User: The target is the archaeal small ribosomal subunit protein uS10.

Target sequence: MAKQTKIKLTSTSIDELNNVISLIKEVIDRTGANVRGPVPLPTKILRVSPRKSPCGEGVSTYHKFQMRIHRRIYIFDTLNDRALQQITRLPIPTTVKVELFM

Starting antibody Fv, numbered sequentially along each chain: VH: QVQLVQSGAEVRKPGASVTVSCKTSGYGFTDYLWVWVRQAPGQGLEWMGVILPKFGISYFAQKFKGRVTLTRDTSTSTVFMELSSLRSDDTAIYYCARYGYDENDDDNYPILAFWGQGTLVTVSS VL: DIVMTQSPLSLPVTPGEAASISCRSSQSLVNKIGRNYLDWYLQKPGQSPQLLIYLASKRLTGVPHRFSGSGSGTEFTLKISRVEAEDVGVYYCMQDFSRTTFGQGTKVEIK

Predicted complex (target, then binder):
């Protein structure tokens, strides 16, 4: 009757996301937790249509901005309090959103 | 030296709610899991639930699901346990506890070693 | 839930004698890398629980060496080599392998 614990990571920075993934891997190795993942979820792409360029009069130019939202999910079969304590102490940058589902 | 200071004793009637607070000194309030445990008179220890202040997430023993709410206030380094729909068998000493580490443990494993002084909650008609 | 069963429930001792408390779990507490998620606590009269032994056999810093823990899997033992008057209280085993549960307690008292 052990419930699964899911940890979802979301970030616009793939580099910082990969750093957090490395930190979680170290916790998994130290605790021997039974895990599936990290499983990549589809990357969300947000596009921002800029207002007319101040310098672009007479020319239809605009700058396209893309925001890529990278997502990963872990699925743990059992995750005890001591393992959660180690995860909560990880130095997670503010650009990486961590969500727990139980 | 970590100290967990709990709010004072409470008396309630059946059907009411009670909130017990647990305040700590020191740094890193959000780096630790906080646990609530109770002990009925003459009985053993009973785990109630856990709050993770960093994530704002809590989970509970099935027995208490729906009656227990755990919250925190990061600015005062305080966790709160609210128990609703009180019954006479909820009369107990309620403890908060916090995870931490043994200072000389090379493996740096988390331990549940820091306990508040306990809060007596009496439910009587 | 994992059921923790302690024996004996009451243990009168003469100061200076050894004492032994056992704890049995309804399922194994060892993880795949060999760690046993079993802790021992002492609750002295009128006090909060205090940790003595963690991960079955590790003595918390500051705990007297007369306390030792052993066992693996489903069977665990706390030993006190020479009981002192200050050791009076109720001893609990605790598991946090899966959702924390406590044993029912063993009351140690001086006879």
């Amino acid at each position: 009757m052990a419930k699964q614990t899911k940890i979802k990571l979301t970030s616009t920075s793939i580099d910082e996301l990969n750093n957090v993934i490395s930190l979680i891997k170290e916790v998994i190795d130290r605790t021997g937790a039974n895990v599936r993942g990290p499983v990549p979820l589809p990357t969300k792409i947000l596009r921002v249509s800029p207002r007319k360029s101040p310098c672009g009069e007479g020319v239809s130019t605009y700058h396209k901005f893309q925001m890529r939202i990278h997502r990963r999910i872990y699925i743990f079969d059992t995750l005890n309090d001591r393992a959660l304590q180690q995860i909560t102490r990880l130095p997670i940058p503010t650009t990486v959103k961590v969500e727990l589902f139980m | 030296q970590v100290q967990l200071v709990q709010s004072g004793a409470e008396v309630r009637k059946p059907g009411a709610s009670v909130t017990v607070s647990c305040k700590t000194s020191g740094y890193g309030f959000t780096d630790y899991l906080w646990v609530w445990v109770r002990q009925a008179p003459g009985q053993g220890l009973e785990w109630m639930g856990v709050i993770l202040p960093k994530f704002g997430i809590s989970y509970f023993a099935q027995k208490f699901k729906g009656r227990v709410t755990l919250t925190r206030d990061t600015s005062t380094s305080t966790v709160f346990m609210e128990l609703s729909s009180l019954r006479s068998d909820d009369t107990a000493i309620y403890y908060c506890a916090r995870y931490g580490y043994d200072e000389n443990d090379d493996d740096n494993y988390p331990i549940l070693a820091f306990w508040g002084q306990g809060t007596l909650v009496t439910v009587s008609s | 839930d994992i059921v923790m069963t302690q024996s004996p429930l009451s243990l009168p001792v003469t100061p200076g004698e050894a004492a032994s408390i056992s704890c049995r779990s309804s399922q194994s507490l060892v993880n795949k890398i060999g760690r046993n998620y079993l802790d021992w606590y002492l609750q002295k009269p009128g006090q909060s629980p205090q940790l003595l032994i963690y991960l079955a056999s590790k003595r918390l810093t500051g705990v007297p060496h007369r306390f030792s823990g052993s066992g693996s899997g489903t069977e665990f033992t706390l030993k006190i080599s020479r009981v002192e008057a200050e050791d009076v209280g109720v001893y609990y085993c605790m598991q946090d392998f899966s959702r924390t549960t406590f044993g029912q307690g063993t009351k140690v008292e001086i006879k």

All structures and binding outcomes here come from computation, not measurement.

What does VH Phe55 to Leu, in CDR-H2, do?

Expert: Predicted affinity is lower. Phenylalanine rests against target Thr88, Val98 and Leu100, while leucine keeps only Val98. VH Leu52 picks up Thr88, but this largely nonpolar patch seems to need the broad ring.

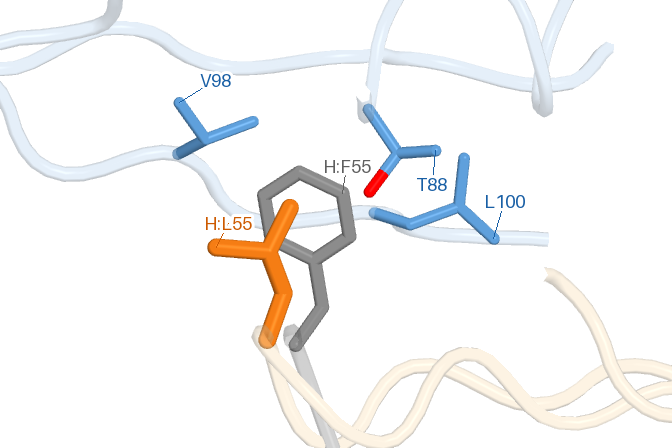
VH Phe55 to Leu beside target Thr88, Val98 and Leu100, with the old side chain gray, the new one orange and target residues blue. Only one of the repeated predictions is pictured each time, with dashes for its possible hydrogen bonds; some don't hold up in repeat predictions, and the text doesn't count them.

User: What about VH Trp34 to Phe, VH Ile57 to Leu, VL Ile33 to Leu and VL Arg99 to Gly together?

Expert: Predicted affinity is about the same, so the parent sequence stays. VH 34 and VL 99 make no lasting target contact either way, and VH 57 still meets target Leu100. VL 33 shifts from target Thr31 to Arg30 and Gly32, while VH Asp107 loses its backbone hydrogen bond to Arg30. Small effects could be cancelling.

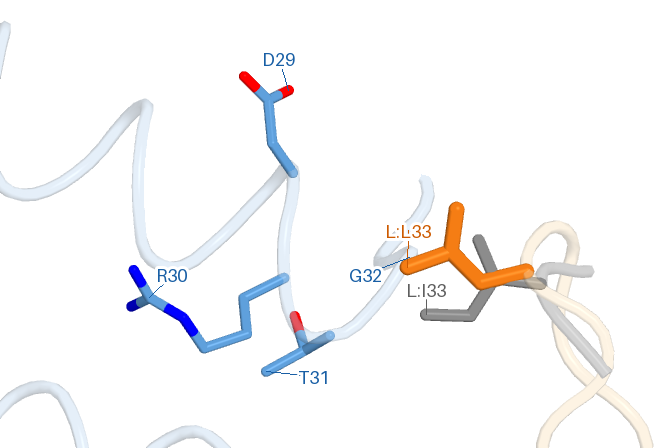
VL Ile33 to Leu, with target Asp29, Arg30, Thr31 and Gly32.

User: And VH Lys54 to Gln, in CDR-H2?

Expert: Predicted affinity is far lower. Lysine lies against target Thr88 and hydrogen-bonds to its backbone, whereas glutamine only grazes it. A long, positively charged donor probably suits that backbone oxygen better.

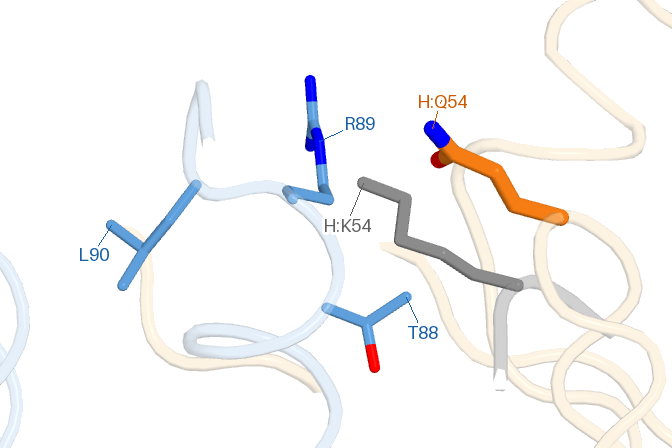
VH Lys54 to Gln, with target Thr88, Arg89 and Leu90.

User: Suppose we combine VH Leu33 to Phe, VH Tyr99 to Gln, VL Ile33 to Ser and VL Tyr37 to His.

Expert: That design has much lower predicted affinity, and no reliable bound structure emerges. In the parent sequence, VH Leu33 and Tyr99 both press on target Asp81 and Gln85, VL Ile33 on target Thr31, and VL Tyr37 on target Asn80. This design cannot single out a cause.

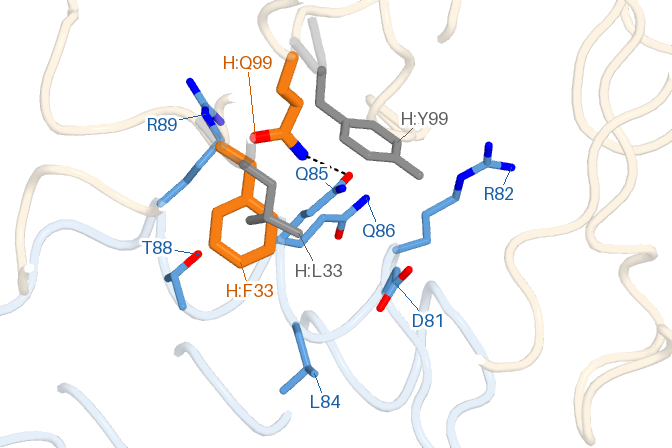
VH Leu33 to Phe and VH Tyr99 to Gln, with target Asp81, Arg82, Leu84 and Gln85.

User: How does VH Leu52 to Gln, in CDR-H2, fare?

Expert: It gives lower predicted affinity. Leucine only brushes target Leu100. Glutamine settles against target Thr88, but VH Leu33, Lys54 and Phe55 all lose their packing there, suggesting that it disturbs its neighbors.

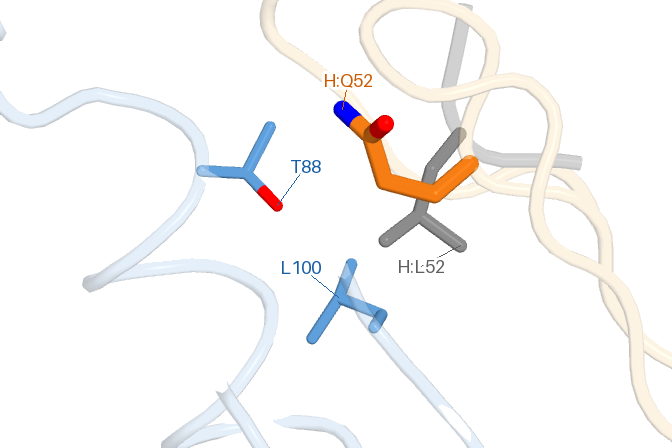
VH Leu52 to Gln, with target Thr88 and Leu100.

User: What does VH Leu33 to Phe do alone?

Expert: Predicted affinity is again far lower, with no trustworthy placement on the target. This CDR-H1 leucine fits against target Asp81, Leu84, Gln85 and Thr88, where a ring probably lacks room. The edit would suffice to explain the earlier combination's drop.

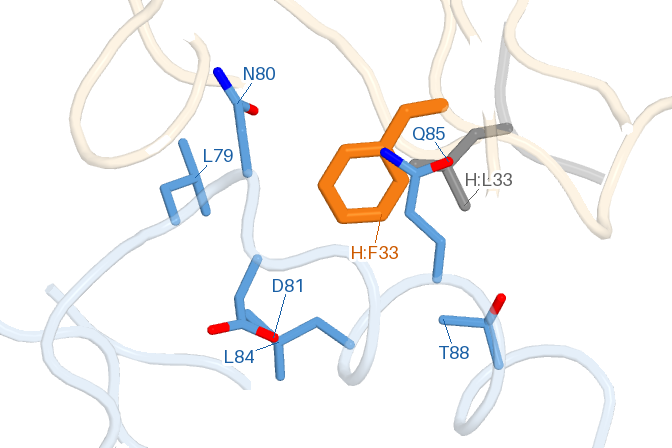
VH Leu33 to Phe, with target Asp81, Leu84, Gln85 and Thr88.

User: What about VL Leu55 to Asp, in CDR-L2?

Expert: Predicted affinity barely changes, and the edit is not kept. Leucine skims target Arg82, and aspartate forms no stable contact despite its complementary charge. VH Tyr99 and Tyr109 gain packing on Arg82, but Tyr109 loses its hydrogen bond to target Arg30.

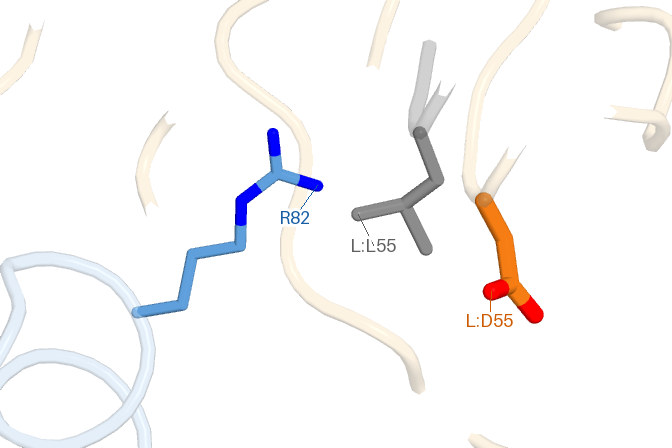
VL Leu55 to Asp, with target Arg82.

User: And VL Asp39 to Glu, in CDR-L1?

Expert: Predicted affinity is lower. Both acids form a salt bridge with target Arg82, but the longer one seems to rearrange the surroundings. VH Tyr99 and Tyr109 gain contact with Arg82, while VH Asp107 and Tyr109 lose their hydrogen bonds to target Arg30.

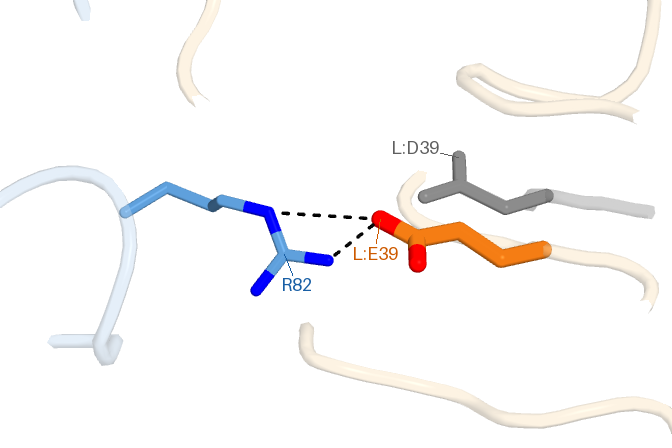
VL Asp39 to Glu, with target Arg82.

User: What happens with VH Ile57 to Phe, in CDR-H2?

Expert: Predicted affinity is higher, and this becomes the parent sequence. Isoleucine reaches only target Leu100, while phenylalanine also covers Phe101 and Met102. Burying more of this hydrophobic surface is the likely benefit.

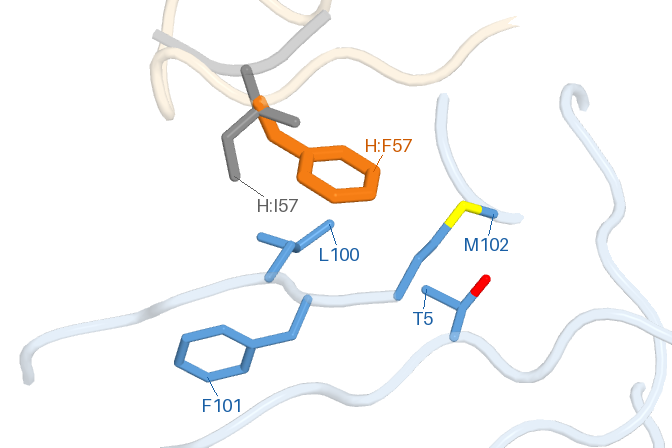
VH Ile57 to Phe, with target Thr5, Leu100, Phe101 and Met102.

User: And VL Ser98 to Gly, in CDR-L3?

Expert: The parent sequence stands, as predicted affinity is essentially unchanged. Either residue only grazes the target around Thr78. VL Phe97 gains a backbone hydrogen bond to target Asn80, perhaps offset by VL Ile33 leaving target Thr31 and Gly32.

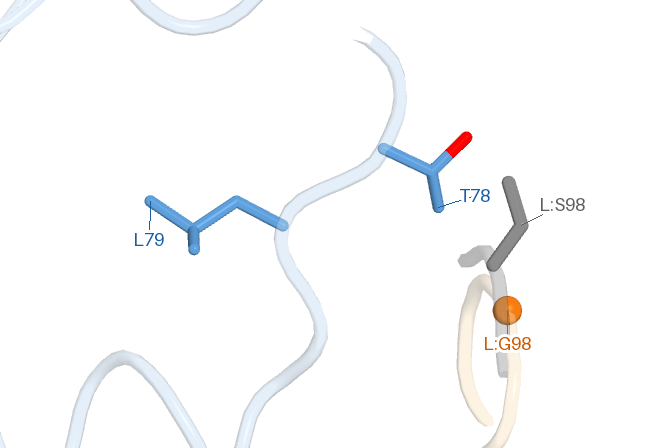
VL Ser98 to Gly, with target Thr78 and Leu79.

User: What does VH Leu33 to Ala do?

Expert: It gives higher predicted affinity and is carried forward. Alanine gives up target Asp81, Leu84 and Thr88 but keeps the packing and backbone hydrogen bond with Gln85. VH Val50 and framework Trp47 now reach Asp81, the tryptophan with a hydrogen bond. Taken with the phenylalanine result, this suggests that less bulk lets the target helix sit closer.

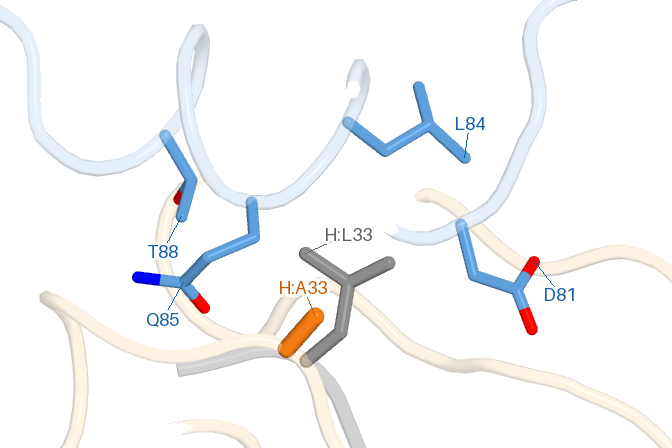
VH Leu33 to Ala, with target Asp81, Leu84, Gln85 and Thr88.

User: How about VH Asp31 to Glu, VH Lys54 to Arg, VH Tyr59 to Met and VL Ile33 to Asn?

Expert: Predicted affinity is higher, so all four enter the parent sequence. VH Arg54 extends lysine's hydrogen bonding from the backbone of target Thr88 to that of Leu90. VL Asn33 trades packing on target Arg30 for hydrogen bonds to the backbone of Asp29 and Arg30. VH Glu31 retains the backbone bond to target Gln85. VH Met59 keeps target Met102 but loses tyrosine's contacts with Leu79, Asp81 and Leu84. The new hydrogen bonds may help, but no edit can be credited alone.

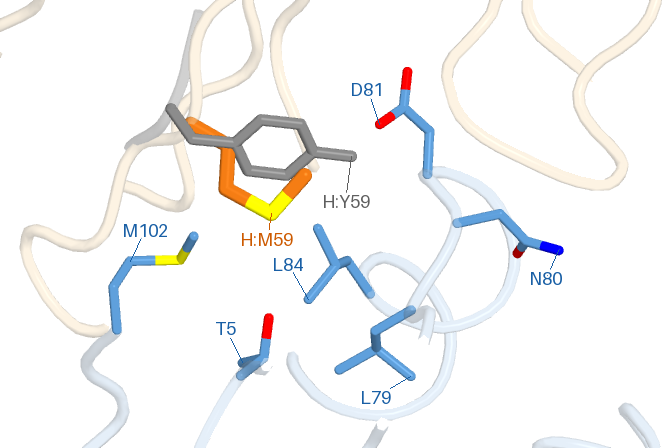
VH Tyr59 to Met, with target Leu79, Asp81, Leu84 and Met102.

User: Now take VH Tyr32 to Phe, VH Phe57 to Trp, VH Tyr101 to Val and VL Arg99 to Ser.

Expert: Together they leave predicted affinity far lower. VH Trp57 shifts from target Thr5, Phe101 and Met102 toward Thr88, Val98 and Glu99, and VH Phe55 loses target Leu100. VH Val101 lacks tyrosine's hydrogen bond to target Gln85 and packing on Arg89. VH Phe32 packs more closely on Gln85, and VL Ser99 removes a like-charge pairing with target Lys3. The edits at VH 57 and 101 are plausible causes, though neither is isolated.

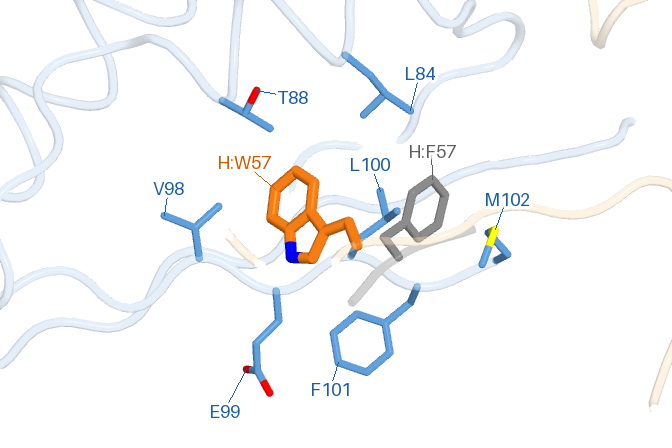
VH Phe57 to Trp, with target Thr88, Val98, Leu100, Phe101 and Met102.

User: And VH Leu52 to Phe?

Expert: Predicted affinity is lower. Leucine now sits on target Leu84 and Thr88, whereas the ring lies across Asp81, Leu84 and Gln85. VH Trp47 loses Asp81 and VH Ala33 its packing on Gln85. Like glutamine, phenylalanine seems to displace useful neighbors.

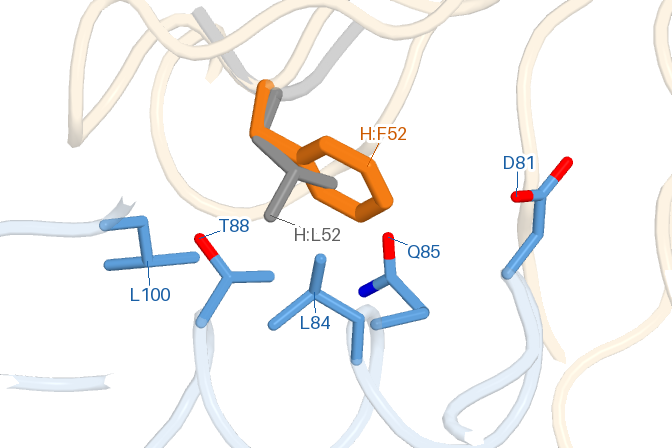
VH Leu52 to Phe, with target Asp81, Leu84, Gln85 and Thr88.

User: What about VL Ser98 to Val?

Expert: Predicted affinity holds level, and serine stays. Serine brushes target Asn80 and valine Thr78, so this position appears peripheral.

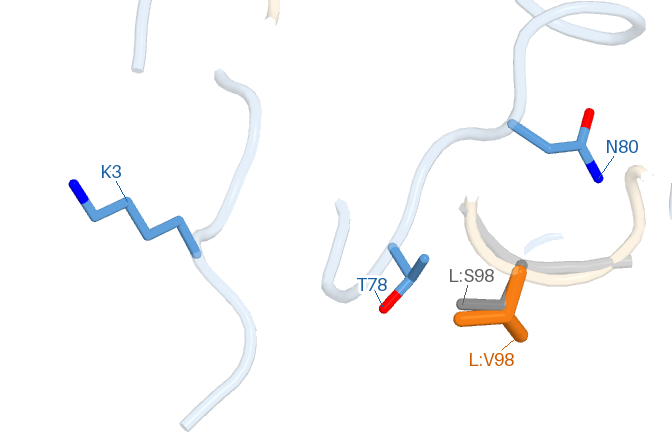
VL Ser98 to Val, with target Lys3, Thr78 and Asn80.

User: Which design is best overall, and what does this target want?

Expert: The best carries VH Glu31, Ala33, Arg54, Phe57 and Met59 with VL Asn33, and its predicted affinity is far higher than the starting antibody's.

Its sequence: VH: QVQLVQSGAEVRKPGASVTVSCKTSGYGFTEYAWVWVRQAPGQGLEWMGVILPRFGFSMFAQKFKGRVTLTRDTSTSTVFMELSSLRSDDTAIYYCARYGYDENDDDNYPILAFWGQGTLVTVSS VL: DIVMTQSPLSLPVTPGEAASISCRSSQSLVNKNGRNYLDWYLQKPGQSPQLLIYLASKRLTGVPHRFSGSGSGTEFTLKISRVEAEDVGVYYCMQDFSRTTFGQGTKVEIK

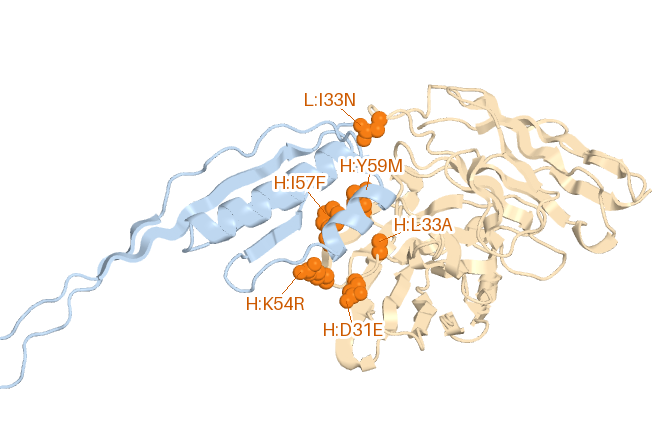
The final complex, with the target pale blue, the antibody pale orange and changed side chains as orange spheres.

The predictions favor phenylalanines at VH 55 and 57 over the hydrophobic patch from target Val98 to Met102. Against the target helix from Asp81 to Arg89, they favor a small residue at VH 33, leucine at VH 52 and a long, basic donor at VH 54. Target Arg82 pairs with aspartates at VL 39 and 96. VH Tyr99, Tyr101 and Pro110 also line that helix, while CDR-H3 and CDR-L1 hydrogen-bond to the target backbone around Arg30, though their separate contributions are unresolved.

They disfavor rings at VH 33 and 52, glutamine at VH 52 and 54, leucine at VH 55 and a longer acid at VL 39. Above all, avoid a new contact that costs neighboring residues theirs.